Our target was a nuclear transport factor 2 family protein from Actinomycetes. The site of interest lay across its β-strands and an adjoining loop, a surface mixing hydrophobic, polar and charged side chains.

The target's sequence was: MNDTDLLNGRRFVMISSTASAVDADAPTEFAYEESGGVIWGHYTGDTVIHGRFVGTRDADRIELSYVHLLKSGERASGRSTSRIETAEDGRLRLVEEFQFEGDDATHVSVCAEVVS

We began with this 92-residue minibinder: MKRKYDLLGFAFRTKNGYRVVLALFEGDVVLEKASAKGKDIEEFKEILKEIYEEFKAKIKEALKSEEAKEELKIILKELKEFFEKVEEEFLR

Backbone model:
């Protein structure tokens, strides 16, 4: 057994972010699909009405391009990079690392896999 | 304007070359997707030409209804702009 299509059909919820507080009442939830190293999916929660993404996975590294519609009516887009970690219970975590300009601190946002 | 369709694209360098990924969404559903890779800049140039034409045709077929006519114009413009940006960033 290999890790082909590892993220296909998996769902995640954002549980923490060093850059901002997570809204426990309406956390951002992600639904991933994967085929042949191509990733796509959607997300919603917090201020996001509809979020969509496309990208790639290579081993434990994910790179995405996304676009979403905010509750304010504003449409926004961007890119992100994440690493995949496996927890002791076998669930996945997606860890995004980034730095703001002029700030030496590394910021981390963590999304934990949800099993229905 | 109320948008029903969204086009996403992502081009990047890997240790084994260059890759591009595209997807056309209708709400949360992927209607069309495509990806390609080239081992070097020259191969990537050729791949970009091919995938642009192929995905443009897919978009036109998917959004051929009269109701999608105005969004088709927007999506095709966004597709062209994406490839122009990729060429500027990677092919100079």
């Amino acid at each position: 057994m290999n890790d082909t299509d590892l993220l296909n059909g998996r769902r995640f919820v954002m549980i923490s972010s060093t850059a901002s507080a997570v809204d426990a009442d309406a956390p951002t939830e992600f639904a991933y699909e994967e085929s042949g190293g191509v990733i796509w999916g959607h997300y919603t929660g917090d201020t996001v009405i509809h979020g969509r993404f496309v990208g790639t996975r290579d081993a434990d590294r994910i790179e995405l391009s996304y676009v979403h519609l905010l509750k304010s009516g504003e449409r926004a887009s961007g890119r992100s990079t994440s690493r995949i970690e496996t927890a002791e219970d076998g669930r996945l975590r997606l860890v995004e690392e980034f730095q703001f300009e002029g700030d030496d601190a590394t910021h981390v946002s963590v999304c934990a896999e949800v099993v229905s | 304007m109320k948008r029903k369709y969204d086009l996403l694209g992502f081009a990047f360098r890997t240790k084994n070359g260059y890759r591009v990924v595209l997807a056309l969404f209708e709400g949360d559903v992927v209607l069309e997707k495509a990806s390609a890779k080239g081992k070097d800049i020259e191969e990537f140039k050729e791949i970009l030409k091919e995938i642009y034409e192929e995905f443009k045709a897919k978009i036109k077929e998917a959004l051929k209804s009269e109701e999608a006519k105005e969004e088709l114009k927007i999506i095709l413009k966004e597709l062209k702009e994406f490839f122009e940006k990729v060429e500027e960033e990677f092919l100079r």

Every structure and binding change here was computed by a model that judged predicted interfaces; none was measured. Each candidate was made from the best design so far, which we'll call the template.

First came L8R/R19E, in the binder's first and second strands. The starting design had no reliable placement on the target, so neither old residue had identifiable partners. Computed binding went down. The candidate was no easier to place, leaving the loss unexplained.

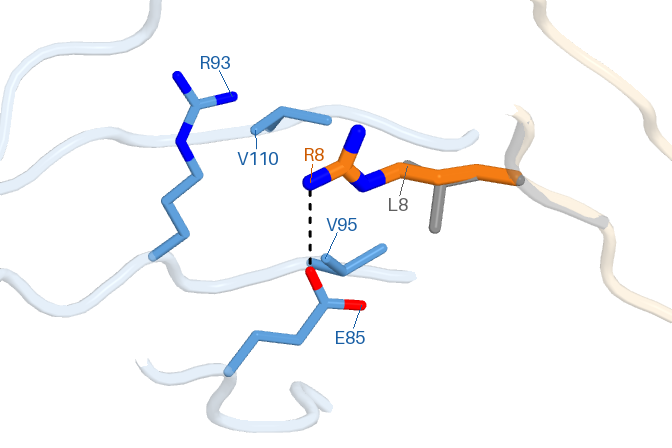
L8R near target Glu85, Arg93, Val95 and Val110, with the old binder overlaid on the new pose, the old side chain gray, the new one orange and target residues blue. In every panel, a dashed line is a polar contact in that particular model; the text counts only contacts that most of the models share.

F12M/F25S replaced an aromatic ring on each of those strands, again with no known contacts. The pair was predicted to weaken binding, and no dependable pose emerged to suggest why.

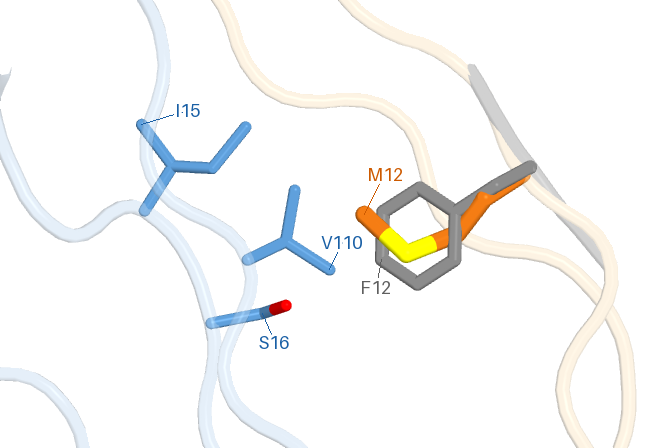
F12M near target Ile15, Ser16 and Val110, with the old binder overlaid on the new pose.

L8K/V30M changed binder Leu8 and third-strand Val30, whose partners were likewise unknown. The calculation disfavored it, and the binder's position remained uncertain.

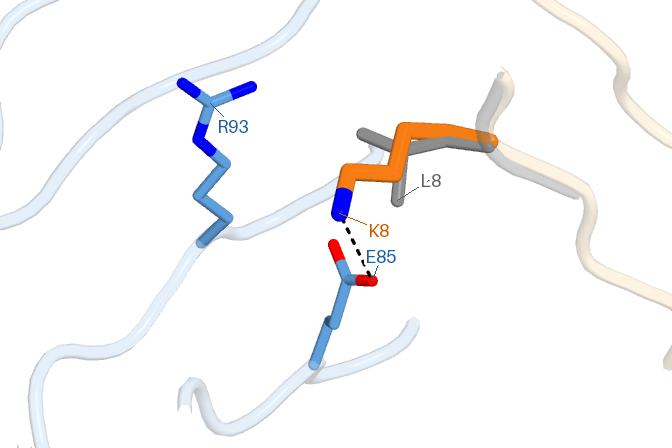
L8K near target Glu85 and Arg93, with the old binder overlaid on the new pose.

L8V/V86A shortened Leu8 and, in the second helix, Val86 of the still unplaced binder. This was predicted to be advantageous, and it became the template. Binder Val8 now nestled against target Arg52, Phe53, Val54, Ser65 and Tyr66, while Ala86 made no lasting contact. Compact, β-branched valine suits strands and may have fitted this patch better, though neither swap was tested alone.

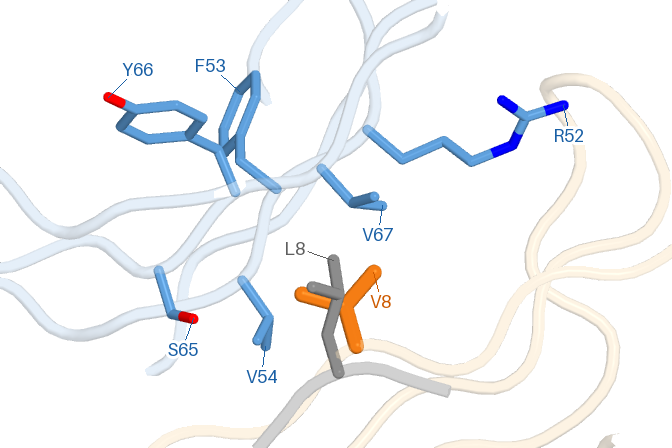
L8V among target Arg52, Phe53, Val54, Ser65 and Tyr66.

In F10L/D28L, binder Phe10 had lain against target Glu63, Leu64, Ser65 and Arg79, and loop residue Asp28 against target His42. Computed binding fell sharply, and the pose became uncertain. A greasy leucine may have suited that polar loop position poorly, but either swap could have contributed.

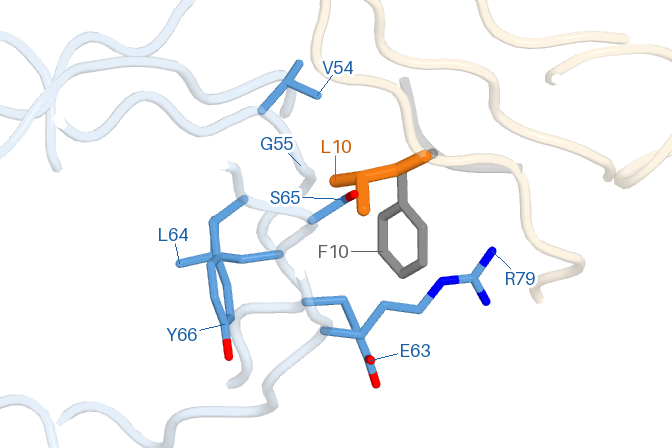
F10L overlaid on the earlier pose, near target Glu63, Leu64, Ser65 and Arg79.

K33P changed the binder's third-strand Lys33, which rested on target Trp40. The swap was predicted to be damaging, and no clear placement survived. Proline lacks a backbone amide hydrogen, so it probably disturbed the strand.

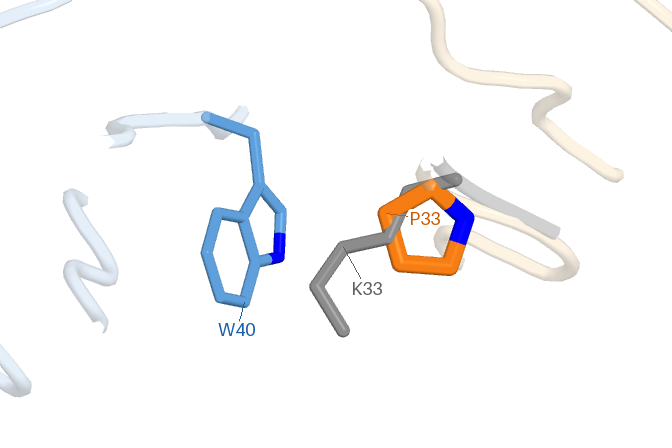
K33P overlaid on the earlier pose, beside target Trp40.

F25L/E78R altered binder Phe25, which touched target Gly41 and Arg52, and helical Glu78, which had no regular partner. The calculation strongly disfavored it and could not settle on a pose. Losing a flat ring against glycine and arginine was a plausible cause, although the charge reversal may also have mattered.

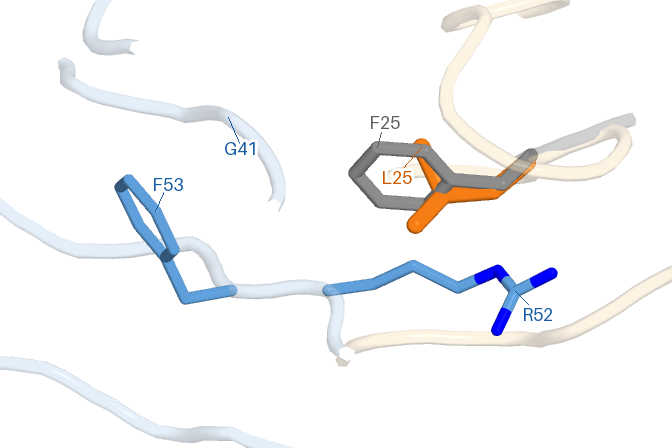
F25L overlaid on the earlier pose, near target Gly41, Arg52 and Phe53.

D6Q/F25Q replaced that same ring along with first-strand Asp6, which formed salt bridges to target Arg52 and Arg75. Predicted binding dropped steeply, with no reliable pose. Neutral glutamine could supply neither the charge pairing nor the aromatic surface, and either loss might have been responsible.

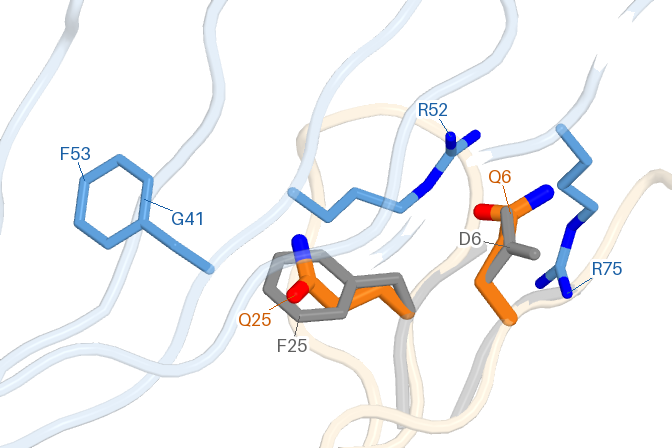
D6Q/F25Q overlaid on the earlier pose, near target Gly41, Arg52, Phe53 and Arg75.

R19K/D28E kept both charges, where binder Arg19 had touched target Thr56 and binder Asp28 had touched target His42. It was predicted to weaken binding. The placement became doubtful, suggesting that side-chain length or shape mattered at one or both positions.

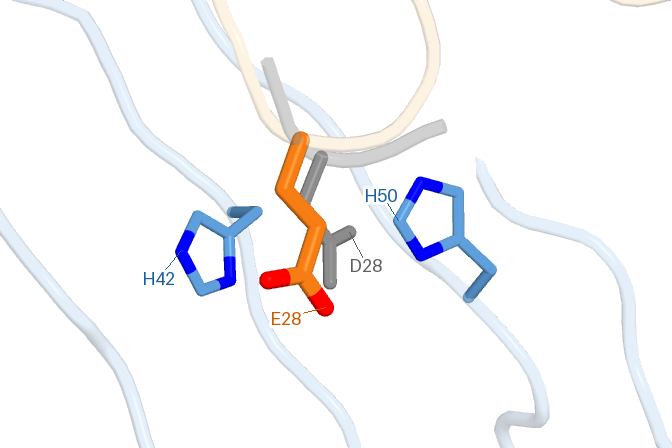
D28E near target His42 and His50.

G27H/D28L changed neighbors in a binder loop: Gly27, with a backbone hydrogen bond to target Arg52, and Asp28, beside target His42. Computed binding went far down, and the binder lost its defined position. The turn may have needed glycine's flexibility, aspartate's polarity, or both.

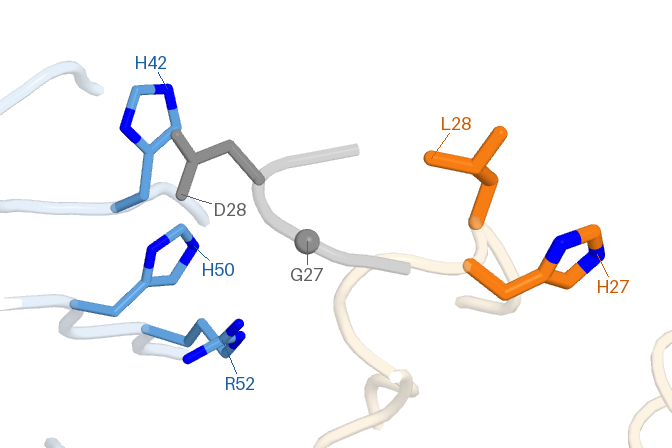
G27H/D28L overlaid on the earlier pose, near target His42, His50 and Arg52.

K33L returned to the binder lysine lying on target Trp40. This single swap was predicted to strengthen binding greatly, and it was carried into the template. Leu33 still met Trp40, probably offering the ring a better hydrophobic partner while preserving the strand, unlike proline. Elsewhere, binder Phe10 gained target Val54 and Gly55 and left target Arg79, while binder Phe12 shifted from target Thr56 to Arg79.

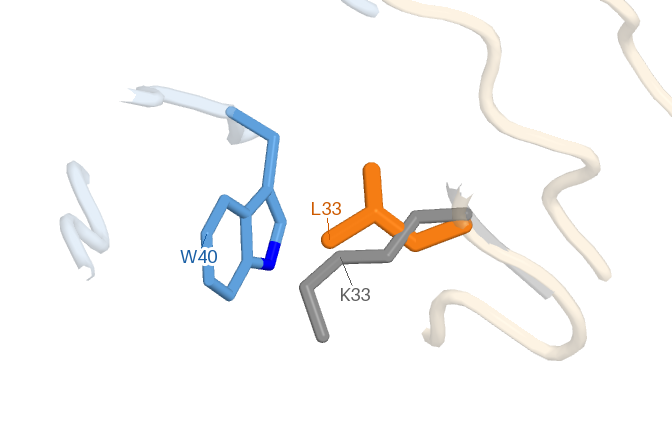
K33L beside target Trp40.

R19E/V21I edited the binder's second strand, where Arg19 touched target Thr56 and Val21 touched target Val38 and Val54. It was predicted to be highly damaging and gave no trustworthy pose. Reversed charge or extra bulk could have upset the fit.

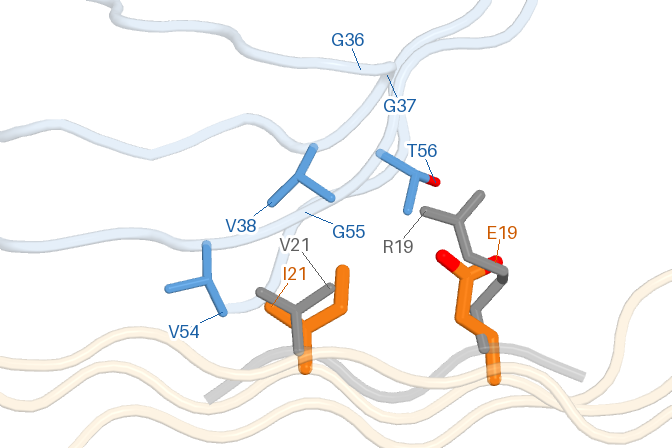
R19E/V21I near target Gly36, Val38, Val54 and Thr56.

F10L/F12Q removed two first-strand rings. Binder Phe10 had covered target Val54 through Thr56 and Glu63 through Ser65, and binder Phe12 had leaned on target Arg79. The calculation favored the pair, making it the template. Leu10 contacted target Gly55, Glu63, Ser65 and Arg79, while Gln12 hydrogen-bonded to target Thr56 and Glu63. Among other shifts, binder Arg19 gained a hydrogen bond to the backbone of target Gly36.

Glutamine plausibly suited this polar edge of the site. Notice that F10L had also appeared in a strongly disfavored candidate, so its companion swap or the template evidently mattered.

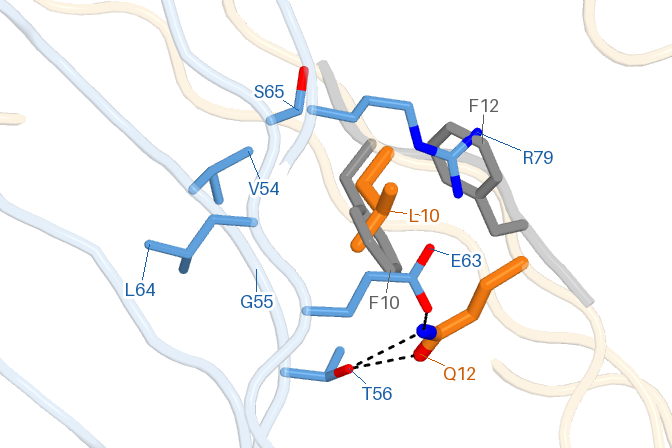
F10L/F12Q among target Gly55, Thr56, Glu63, Ser65 and Arg79.

V8L/L10Q changed binder Val8, seated around target Phe53 and Val54, and Leu10, by target Gly55 and Ser65. Computed binding fell a long way. Leu8 reached target Val67, and Gln10 hydrogen-bonded to the backbone of target Glu63, but both lost target Ser65. Binder Gln12 also lost its bond to Glu63, and the second strand shed contacts. New interactions apparently could not repay the disturbed hydrophobic packing.

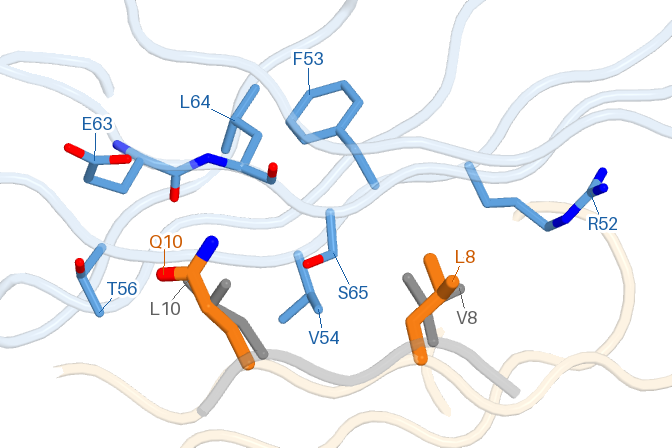
V8L/L10Q among target Arg52, Phe53, Val54, Glu63 and Ser65.

A11Q/K15N involved binder Ala11, in the first strand, and Lys15, in a loop, which only grazed target Arg79 and Asp58 respectively. The swaps were predicted to be tolerated, without a clear gain, so the template stayed. Gln11 made a backbone hydrogen bond to Arg79, and Asn15 had no steady partner. Gains and losses elsewhere may have balanced out.

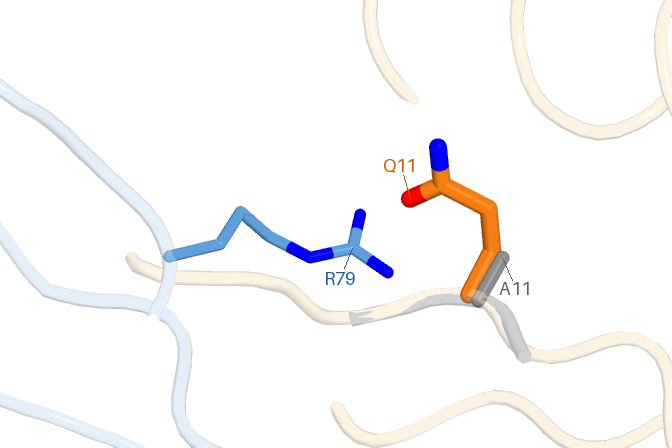
A11Q beside target Arg79.

A11T/S35T changed that alanine and third-strand Ser35, which just brushed target Val38. Computed binding was essentially unchanged, and neither swap was kept. Thr11 made a backbone hydrogen bond to target Arg79 and Thr35 settled against Val38, perhaps offset by contacts lost along the binder's second strand.

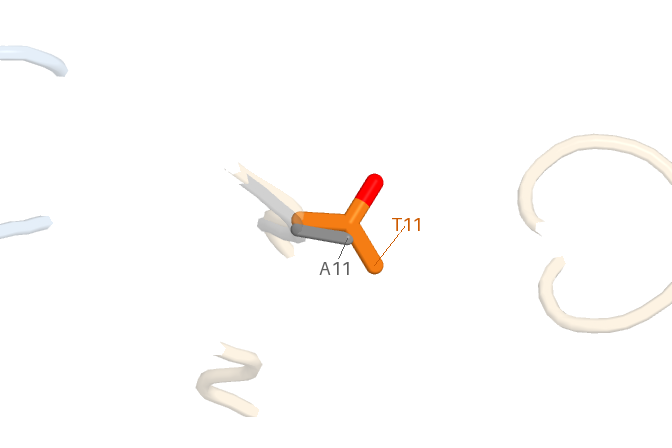
A11T, with no target residue near enough to be drawn.

F25Y added a hydroxyl to the binder ring lying against target Gly41, Arg52 and Phe53. The calculation was indifferent, and the template kept phenylalanine. Tyr25 stayed on Arg52 and hydrogen-bonded to the backbones of Gly41 and Phe53. Those bonds may only have repaid the cost of taking the hydroxyl out of water.

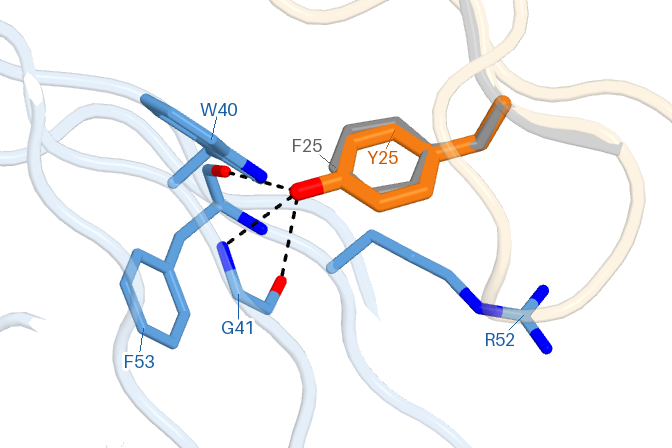
F25Y among target Trp40, Gly41, Arg52 and Phe53.

K15M replaced the binder loop lysine that skimmed target Asp58. It was predicted to be neutral and was not retained. Met15 found no lasting partner, consistent with a peripheral position.

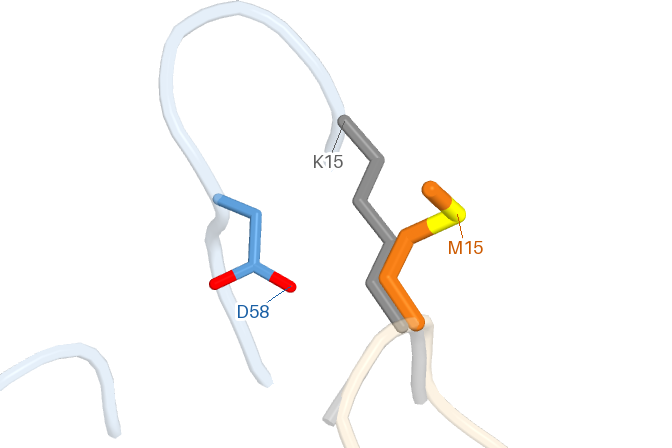
K15M near target Asp58.

The best design overall therefore carried L8V/F10L/F12Q/K33L/V86A, with a confidently modelled interface and far better computed binding than the start.

Its sequence was: MKRKYDLVGLAQRTKNGYRVVLALFEGDVVLELASAKGKDIEEFKEILKEIYEEFKAKIKEALKSEEAKEELKIILKELKEFFEKAEEEFLR

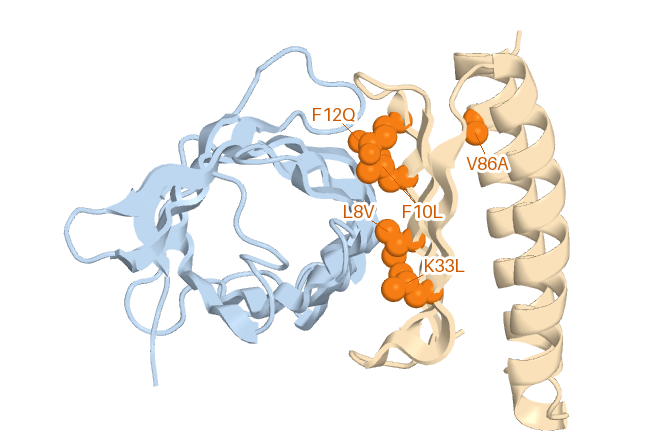
The whole final complex, with the target pale blue, the binder pale orange and side chains differing from the start as orange spheres.

So what did this target want? The predictions favored a binder sheet with a compact hydrophobic center: Val8 and Leu10 over the target strands bearing Val54 and Ser65, and small Val21 and Ala23 against Val54. They favored an aromatic ring at binder position 25 beside target Arg52 and, most clearly, leucine at 33 against target Trp40.

Around that center, the favored design offered polar partners: Asp6 for target Arg52 and Arg75, Gln12 for target Thr56 and Glu63, Arg19 for the backbone of target Gly36, and a Gly27–Asp28 loop for target Arg52 and His42. The swaps tried at binder positions 11, 15 and 35 offered no predicted gain. The calculations argued against proline at 33 and, with the caution owed to paired swaps, against larger residues at 8 or 21, a polar residue at 10, losing the ring at 25, or replacing Asp6, Arg19, Gly27 or Asp28.